User: The target is a LysR-family transcriptional regulator from Sphingomonadaceae, possibly just one domain of it.

Target sequence: MVDDHVQRLGSGSVEMAMIRHAATRIAPAFIRRFAQIRPDIEMVVEEFSTSAQIEALLSAEIDVGFVLLPASHSALTIEQIHSERMMLAVSDGHPCADSALAFPLPLSAFAHDRFIVPHGQGSSANHDEIISICRQAGFRPKTLESCDDQTCMGLVRAGMGVLFAPVATQPVSTEGIRLIEIEDPVPTLKIGLAWRKDDPSASLRLFRDQTRQTDAPVEQAPI

Starting 65-residue minibinder: MKKPKDMTLEEFFEYITQNGTFRVLLHPSIGFLAVRTKGNTYYYDLKDDKVFKSKEDLEEYLKKR

Folding the sequences together gives this model.
């Protein structure tokens, strides 16, 4: 306790929030990397929806958000930092869930299935995107509207429809469900980093630089 | 004293997100996470990828490392 006089250079905290998918797909690698570079900075991470993150950013409750795209607000900077292809979630009893099949499958293999459309912006594709993708595959999908992501997964599990979902779904939400890789085109899940445009924080700027970082390209040897 | 569980950080985050909303604190001086979810607190050692259910067990483990 007496030794608590050691001063930490650059000490501070970054308050951040993220949607659940970002917490499973992005946070682990980001936290590990950032802890190696700046072990002097405390990070607090909470789970908020995209709309709650926008409100929390504007009220300065948080400094950084990991939001589902598209998202925008005139007082915020929002930059895409992650993109991934979606898969098709089907029940274990679906004919295309047979492990003997060669994947990826064409989306037209599901032309007679009902496509579940979640309300609100979870991690699933929206109505217009589903219709557009299916039409590119040569069919008009039948649709089923649902209230939230958990209800949607329950309907998939019951064999009542199929759902576009990202790969890194929760283990509980995948019990009784198979994720099927689909040939292009498929919807993409995109995640953005969000912050207040006029935030002067040096710790936050360093934080943003780490999330923008892409792996350096392989260096070309001089010839 | 309970043995630490071996989990990758990815497995750990999948585990904590199953239990509802969460709050994570990165403790800068010793390289671990303190994670609160549904009234439980977990400690994750970033170096050795181990999970502890008490601060005392983590501290004892760190003395041996």
């Amino acid at each position: 306790m007496v030794d608590d006089h050691v001063q930490r250079l650059g000490s501070g905290s970054v308050e951040m929030a993220m949607i659940r998918h970002a917490a499973t797909r992005i946070a682990p690698a980001f936290i590990r990397r950032f802890a190696q570079i700046r072990p002097d900075i405390e990070m607090v991470v909470e789970e908020f929806s995209t709309s709650a993150q926008i409100e929390a950013l504007l009220s300065a409750e948080i400094d950084v958000g990991f939001v589902l795209l598209p998202a925008s607000h005139s007082a915020l900077t929002i930059e895409q930092i992650h993109s991934e292809r979606m898969m098709l979630a089907v029940s274990d009893g679906h004919p295309c869930a047979d492990s003997a099949l060669a994947f990826p499958l064409p989306l037209s293999a599901f032309a007679h299935d009902r496509f579940i459309v979640p309300h609100g912006q979870g991690s699933s594709a929206n109505h217009d995107e589903i219709i557009s993708i299916c039409r590119q595959a040569g069919f008009r999908p039948k649709t089923l509207e649902s209230c939230d992501d958990q209800t949607c997964m329950g309907l998939v599990r019951a064999g009542m429809g199929v759902l576009f979902a990202p790969v890194a779904t929760q283990p509980v939400s995948t019990e009784g469900i198979r994720l099927i890789e689909i040939e292009d085109p498929v919807p993409t899940l995109k995640i953005g980093l969000a912050w207040r445009k006029d935030d002067p924080s040096a710790s936050l700027r360093l934080f943003r630089d780490q999330t923008r970082q892409t792996d350096a390209p392989v260096e070309q040897a001089p010839i | 004293m309970k043995k630490p569980k071996d989990m990758t950080l990815e497995e750990f985050f999948e585990y904590i997100t199953q239990n509802g909303t969460f709050r994570v604190l990165l403790h800068p001086s010793i390289g671990f996470l303190a994670v609160r979810t549904k009234g439980n607190t977990y400690y994750y050692d970033l170096k050795d990828d181990k999970v502890f259910k008490s601060k005392e067990d983590l501290e004892e483990y760190l003395k041996k490392r």

Where does the binder sit?

Reply: Against a target helix and the neighboring strand. The binder's first helix covers target Ala23, Thr24, Ala27, Pro28 and Ile31, while its first strand forms backbone hydrogen bonds with target Met43 and Val45. Every structure and outcome here is computed, not measured. Each candidate changes the template, the best binder so far, and is compared with it.

User: What does Leu9Ser + Gln18Lys + Phe22Leu do?

Reply: It is predicted to be very harmful, leaving no reliable pose. In the template, binder Leu9 rests against target Pro28 and Arg32, Phe22 meets target Ala23 and Glu47, and Gln18 grazes target Gln170. Shrinking two hydrophobic side chains may explain the loss, though their effects cannot be separated.

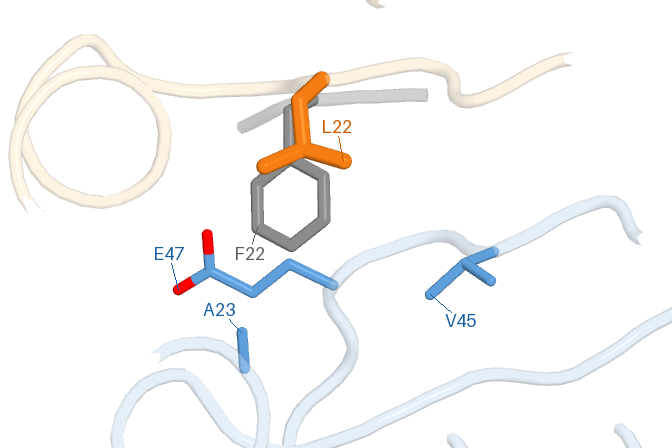
Phe22Leu overlaid on the template's pose near target Ala23, Val45 and Glu47, with the old side chain gray, the new orange and target residues blue. These views use one predicted model apiece and draw its polar contacts as dashes; a bond that most other predictions lack is treated as absent in the text.

User: And Gln18Leu alone?

Reply: That is predicted to be harmless. Leucine turns glutamine's glancing touch into contact with target Gln170 and Val172, but this peripheral patch seems to offer little. The template stays.

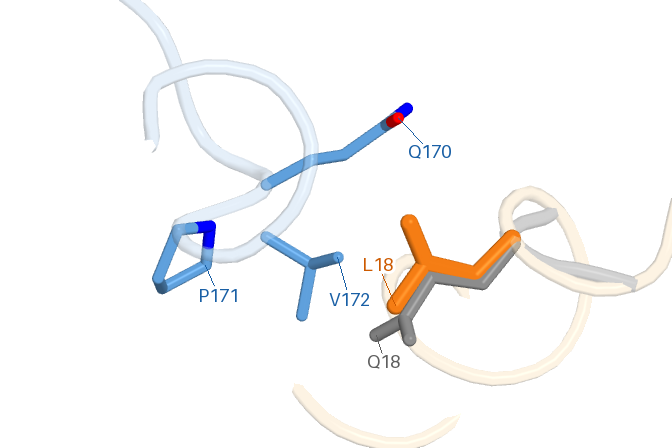
Gln18Leu beside target Gln170, Pro171 and Val172.

User: What about Pro28Ala in the binder's loop?

Reply: This change is predicted to be helpful and enters the template. Proline touches target Pro39 and Ile41, whereas alanine touches Ala35 and Pro39. Binder Phe22 also gains target Val45 and Glu46, so a more flexible loop may let the adjoining strand settle closer.

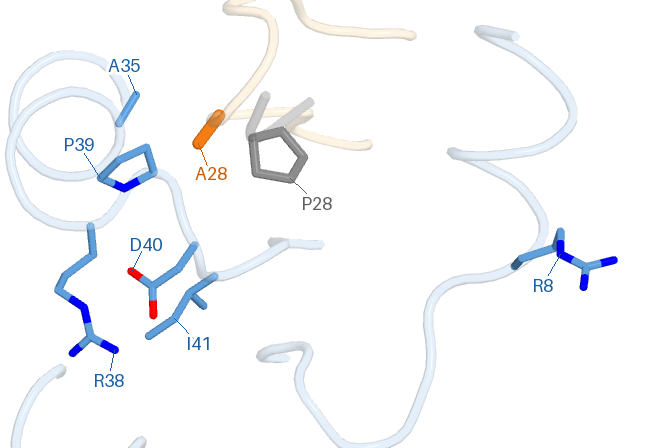
Pro28Ala with target Ala35, Pro39 and Ile41.

User: How does Ser29His + Glu59Val fare?

Reply: The pair is predicted to be harmless, and the template stands. Binder position 29 keeps its hydrogen bond to target Pro39, which needs only backbone atoms. Position 59, in the second helix, has no lasting target contact either way.

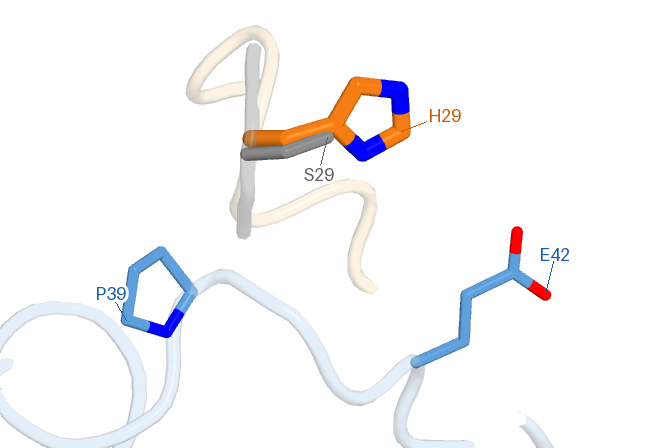
Ser29His near target Pro39 and Glu42.

User: Arg23Lys + Leu46Ile + Glu59Val?

Reply: Together they are predicted to be severely harmful, with no dependable placement. Binder Arg23 normally lies against target Val44 and forms a salt bridge with Glu46, while binder Leu46 makes a backbone hydrogen bond to target Arg32. Since Glu59Val was tolerated earlier, suspicion falls on lysine's shorter reach or isoleucine's branching near the backbone.

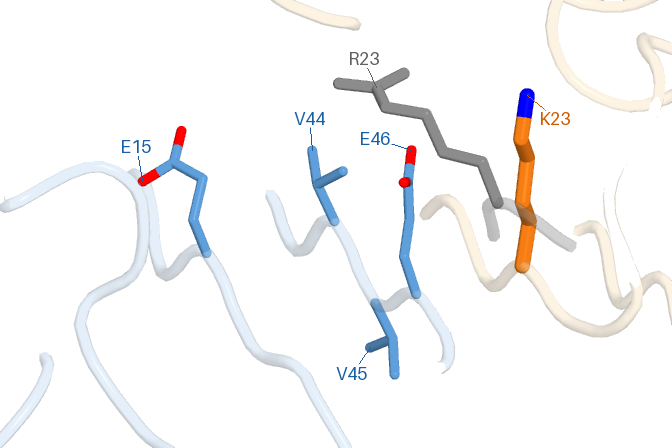
Arg23Lys with target Glu15, Val44, Val45 and Glu46.

User: What happens with Phe13Tyr + Leu58Gln?

Reply: This candidate is predicted to be very harmful too, and its position becomes uncertain. Binder Phe13 sits against target Ala27, Pro28 and Ile31, a nonpolar patch that may not accept a hydroxyl. Leu58 has no stable target contact, but glutamine there could weaken the binder's own fold.

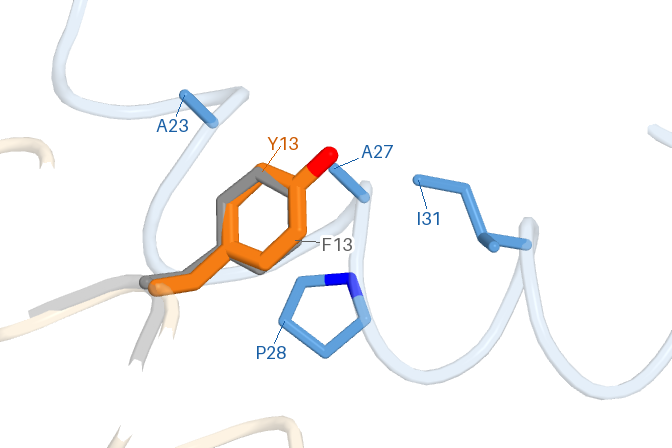
Phe13Tyr facing target Ala23, Ala27, Pro28 and Ile31.

User: And Glu14Asp + Phe22Leu + Leu46Val?

Reply: The combination is predicted to be strongly harmful; no convincing pose emerges. In the template, binder Glu14 touches target Gln170, Phe22 spans target Ala23 and Val45 through Glu47, and Leu46 bonds to target Arg32. Changes at 22 and 46 both recur from earlier setbacks, but neither is isolated.

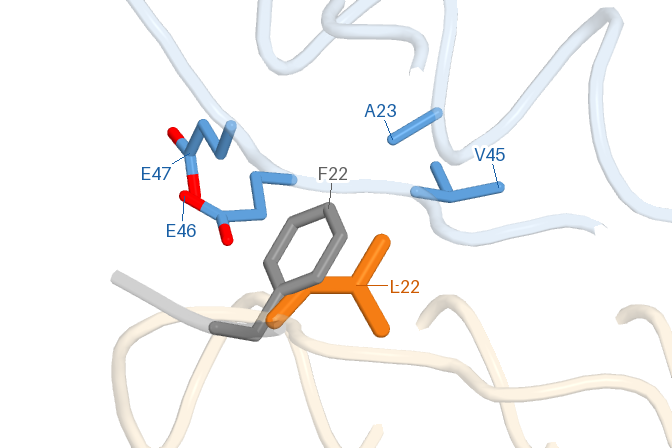
Phe22Leu near target Ala23, Val45, Glu46 and Glu47.

User: What about Glu14Tyr?

Reply: It is predicted to be harmless and is not kept. The binder trades contact with target Gln170 for Val172, suggesting that this helix position needs no negative charge and has room for a ring.

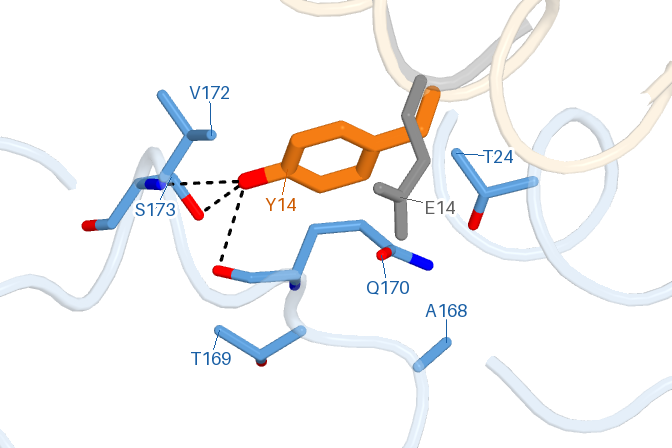
Glu14Tyr near target Thr24, Gln170 and Val172.

User: Leu25Phe + Lys55Arg?

Reply: These are predicted to be harmless, leaving the template as it is. At binder strand position 25, phenylalanine retains target Val6 and adds Val44. Meanwhile, position 55 lets go of target Val2, and binder Phe22 loses target Val45. The gains and losses may cancel, or simply matter little.

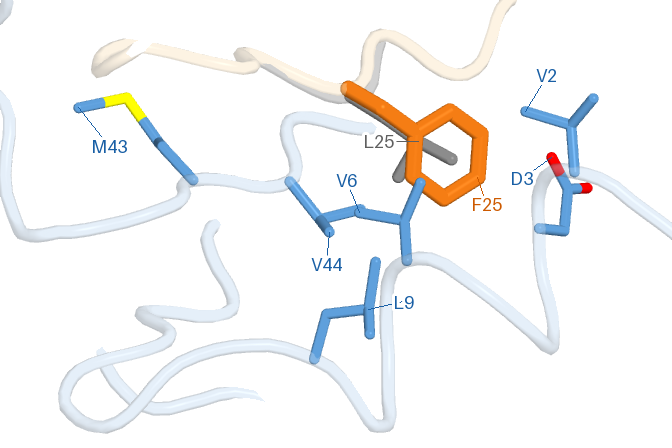
Leu25Phe with target Val6, Met43 and Val44.

User: How about Ala28Pro + Ser29Ala?

Reply: The pair is predicted to be harmful and is dropped. Proline adds target Ile41 to Ala35 and Pro39, and Ala29 preserves the backbone bond to target Pro39. However, binder Phe22 loses target Val45 and Glu46, reversing its earlier gain. Proline may constrain this loop, though Ser29Ala could contribute.

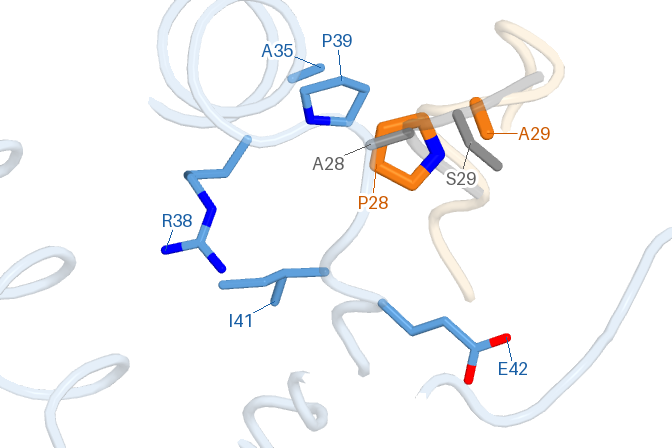
Ala28Pro + Ser29Ala beside target Ala35, Pro39 and Ile41.

User: What does Thr17Val + Leu25Glu do?

Reply: It is predicted to be helpful, and both changes join the template. Binder Val17, nonpolar but shaped like threonine, keeps the contact and backbone hydrogen bond with target Arg20 while losing Thr24. Glu25 gives up target Val6 and only brushes Met43 and Val44, and binder Phe22 loses target Val45. These contacts do not explain the gain.

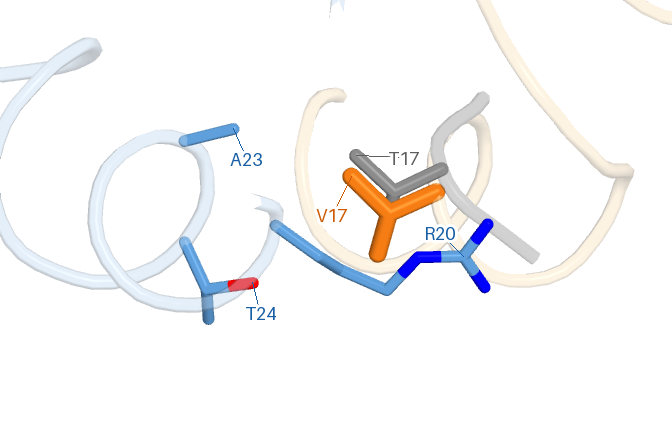
Thr17Val with target Arg20, Ala23 and Thr24.

User: Val24Ile + Lys63Ala?

Reply: This one is predicted to be harmless, so nothing carries forward. Isoleucine, like valine, suits a strand and maintains the backbone bond to target Val45. Binder position 63 has no persistent target contact before or after.

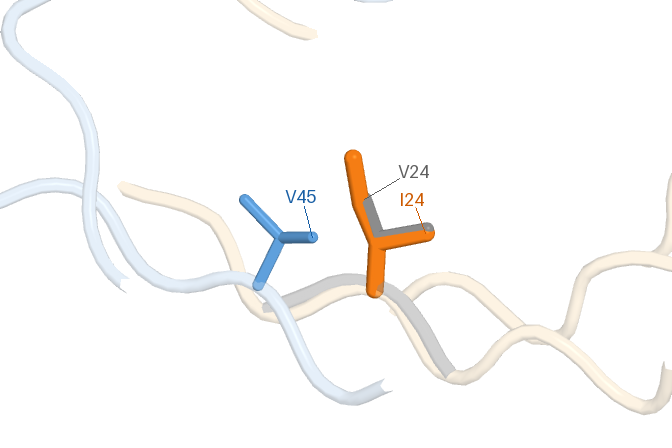
Val24Ile opposite target Val45.

User: And Lys55Leu?

Reply: Again the change is predicted to be harmless, and the template holds. Leucine reaches target Val2 and Asp3, where this template's lysine has no steady partner. Those residues lie at the chain's end, perhaps too mobile to offer much grip.

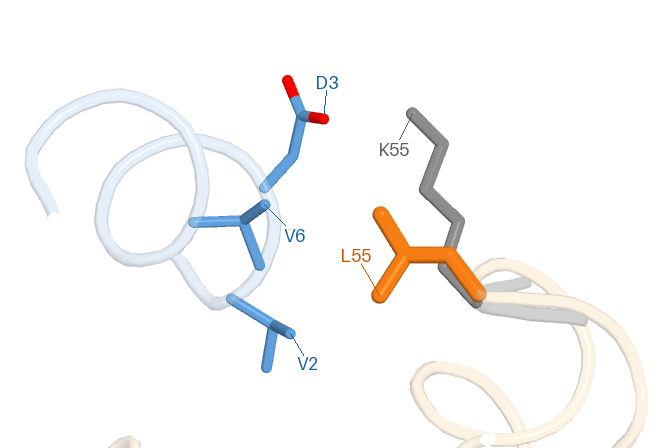
Lys55Leu near target Val2, Asp3 and Val6.

User: What about Leu9Asp + Phe13Val?

Reply: They are predicted to be highly harmful, with no trustworthy binding arrangement. Binder Leu9 normally covers target Pro28 and Arg32, and Phe13 covers target Ala23, Ala27, Pro28 and Ile31. A charge at one position and a smaller side chain at the other probably dismantle this hydrophobic cover.

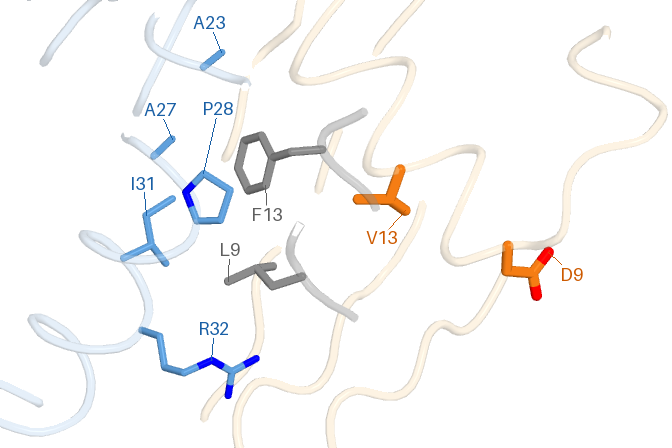
Leu9Asp + Phe13Val overlaid on the template's pose near target Ala23, Ala27, Pro28, Ile31 and Arg32.

User: How does Leu26Val + Ala28Pro + Ile30Glu fare?

Reply: The trio is predicted to be helpful and becomes the template. Binder Val26 loses target Ala35 but keeps Ile31 and Met43, including the backbone bond. Binder Pro28 adds target Ile41 and Glu42, His27 gains a hydrogen bond to that glutamate, and Phe22 regains target Val45. Glu30, replacing an isoleucine without steady contacts, sits near target Glu42 despite their like charges. Perhaps the smaller valine lets proline fit better than before, but no single change can take credit.

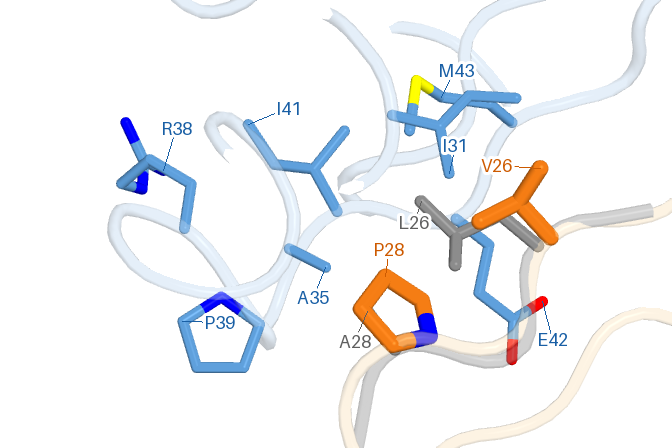
Leu26Val + Ala28Pro with target Ile31, Ala35, Pro39, Ile41, Glu42 and Met43.

User: Phe13Met + Val24Ile?

Reply: The candidate is predicted to be harmless and is not adopted. Methionine keeps target Ala23 and Pro28 while losing Ala27 and Ile31, and binder Ile24 still bonds to target Val45. A long nonpolar side chain apparently suffices at position 13, even without a ring.

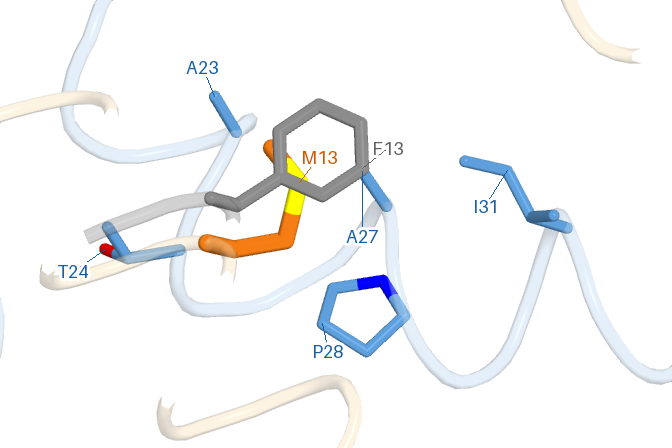
Phe13Met facing target Ala23, Ala27, Pro28 and Ile31.

User: And Val17Pro + Pro28Phe + Ser29Pro?

Reply: That set is predicted to be very harmful, so the template remains. Binder Pro17 loses target Thr24 and scarcely reaches Arg20. Phe28 loses target Ile41 and Glu42, and Pro29, lacking an amide hydrogen, loses the backbone bond and contact with target Pro39. Binder Val24 gains side contact with target Val45, but Phe13 loses target Ala27, and Phe22 loses target Val45 and Glu46. The new prolines plausibly distort both helix and loop.

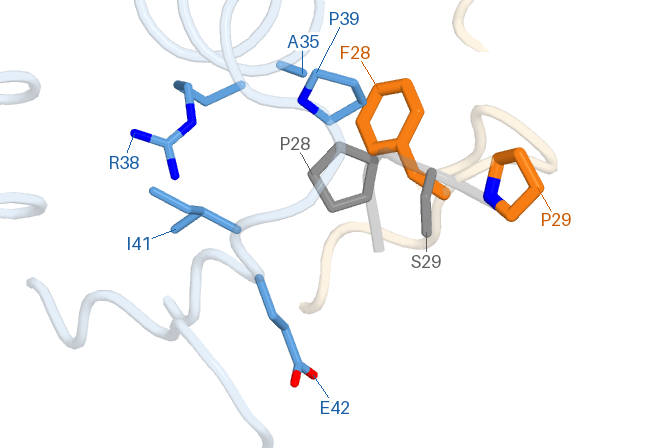
Pro28Phe + Ser29Pro beside target Ala35, Pro39, Ile41 and Glu42.

User: Which design is best overall?

Reply: The current template, predicted to be far better than the start, with a confidently modelled interface. It carries Thr17Val + Leu25Glu + Leu26Val + Ile30Glu, with position 28 back to proline.

Final sequence: MKKPKDMTLEEFFEYIVQNGTFRVEVHPSEGFLAVRTKGNTYYYDLKDDKVFKSKEDLEEYLKKR

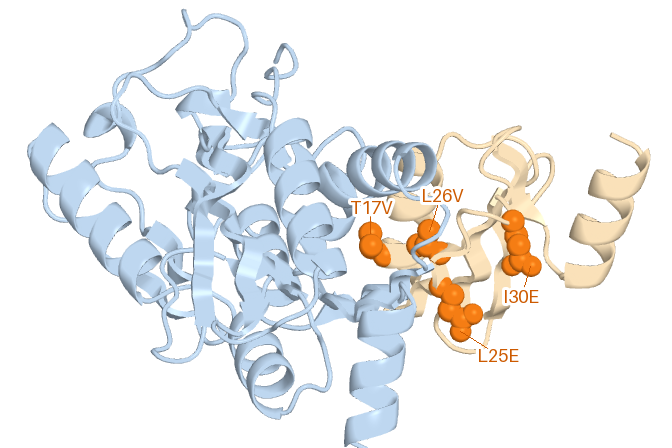
The final complex, with the target pale blue, the binder pale orange and side chains that differ from the start as orange spheres.

User: What does this target want from a binder?

Reply: The predictions favor hydrophobic cover over the target helix: leucine at binder position 9, phenylalanine or methionine at 13, and phenylalanine at 22, with valine at 17 fitting beside target Arg20. They also favor strand-forming residues such as valine at 24 and 26, pairing with target Val45 and Met43. Position 28 suits alanine or proline, depending on its neighbors, and 29 should preserve its backbone bond to target Pro39.

The best model's polar links join binder Arg23 to target Glu46, binder His27 to target Glu42, and binder Asp49 and the Leu46 backbone to target Arg32.

Although the evidence comes from combined changes, the predictions favor avoiding small or polar residues at 9 and 13, leucine at 22, lysine at 23, valine or isoleucine at 46, phenylalanine at 28, and proline at 17 or 29. Extra peripheral contacts from 14, 18 or 55 bring no clear predicted benefit.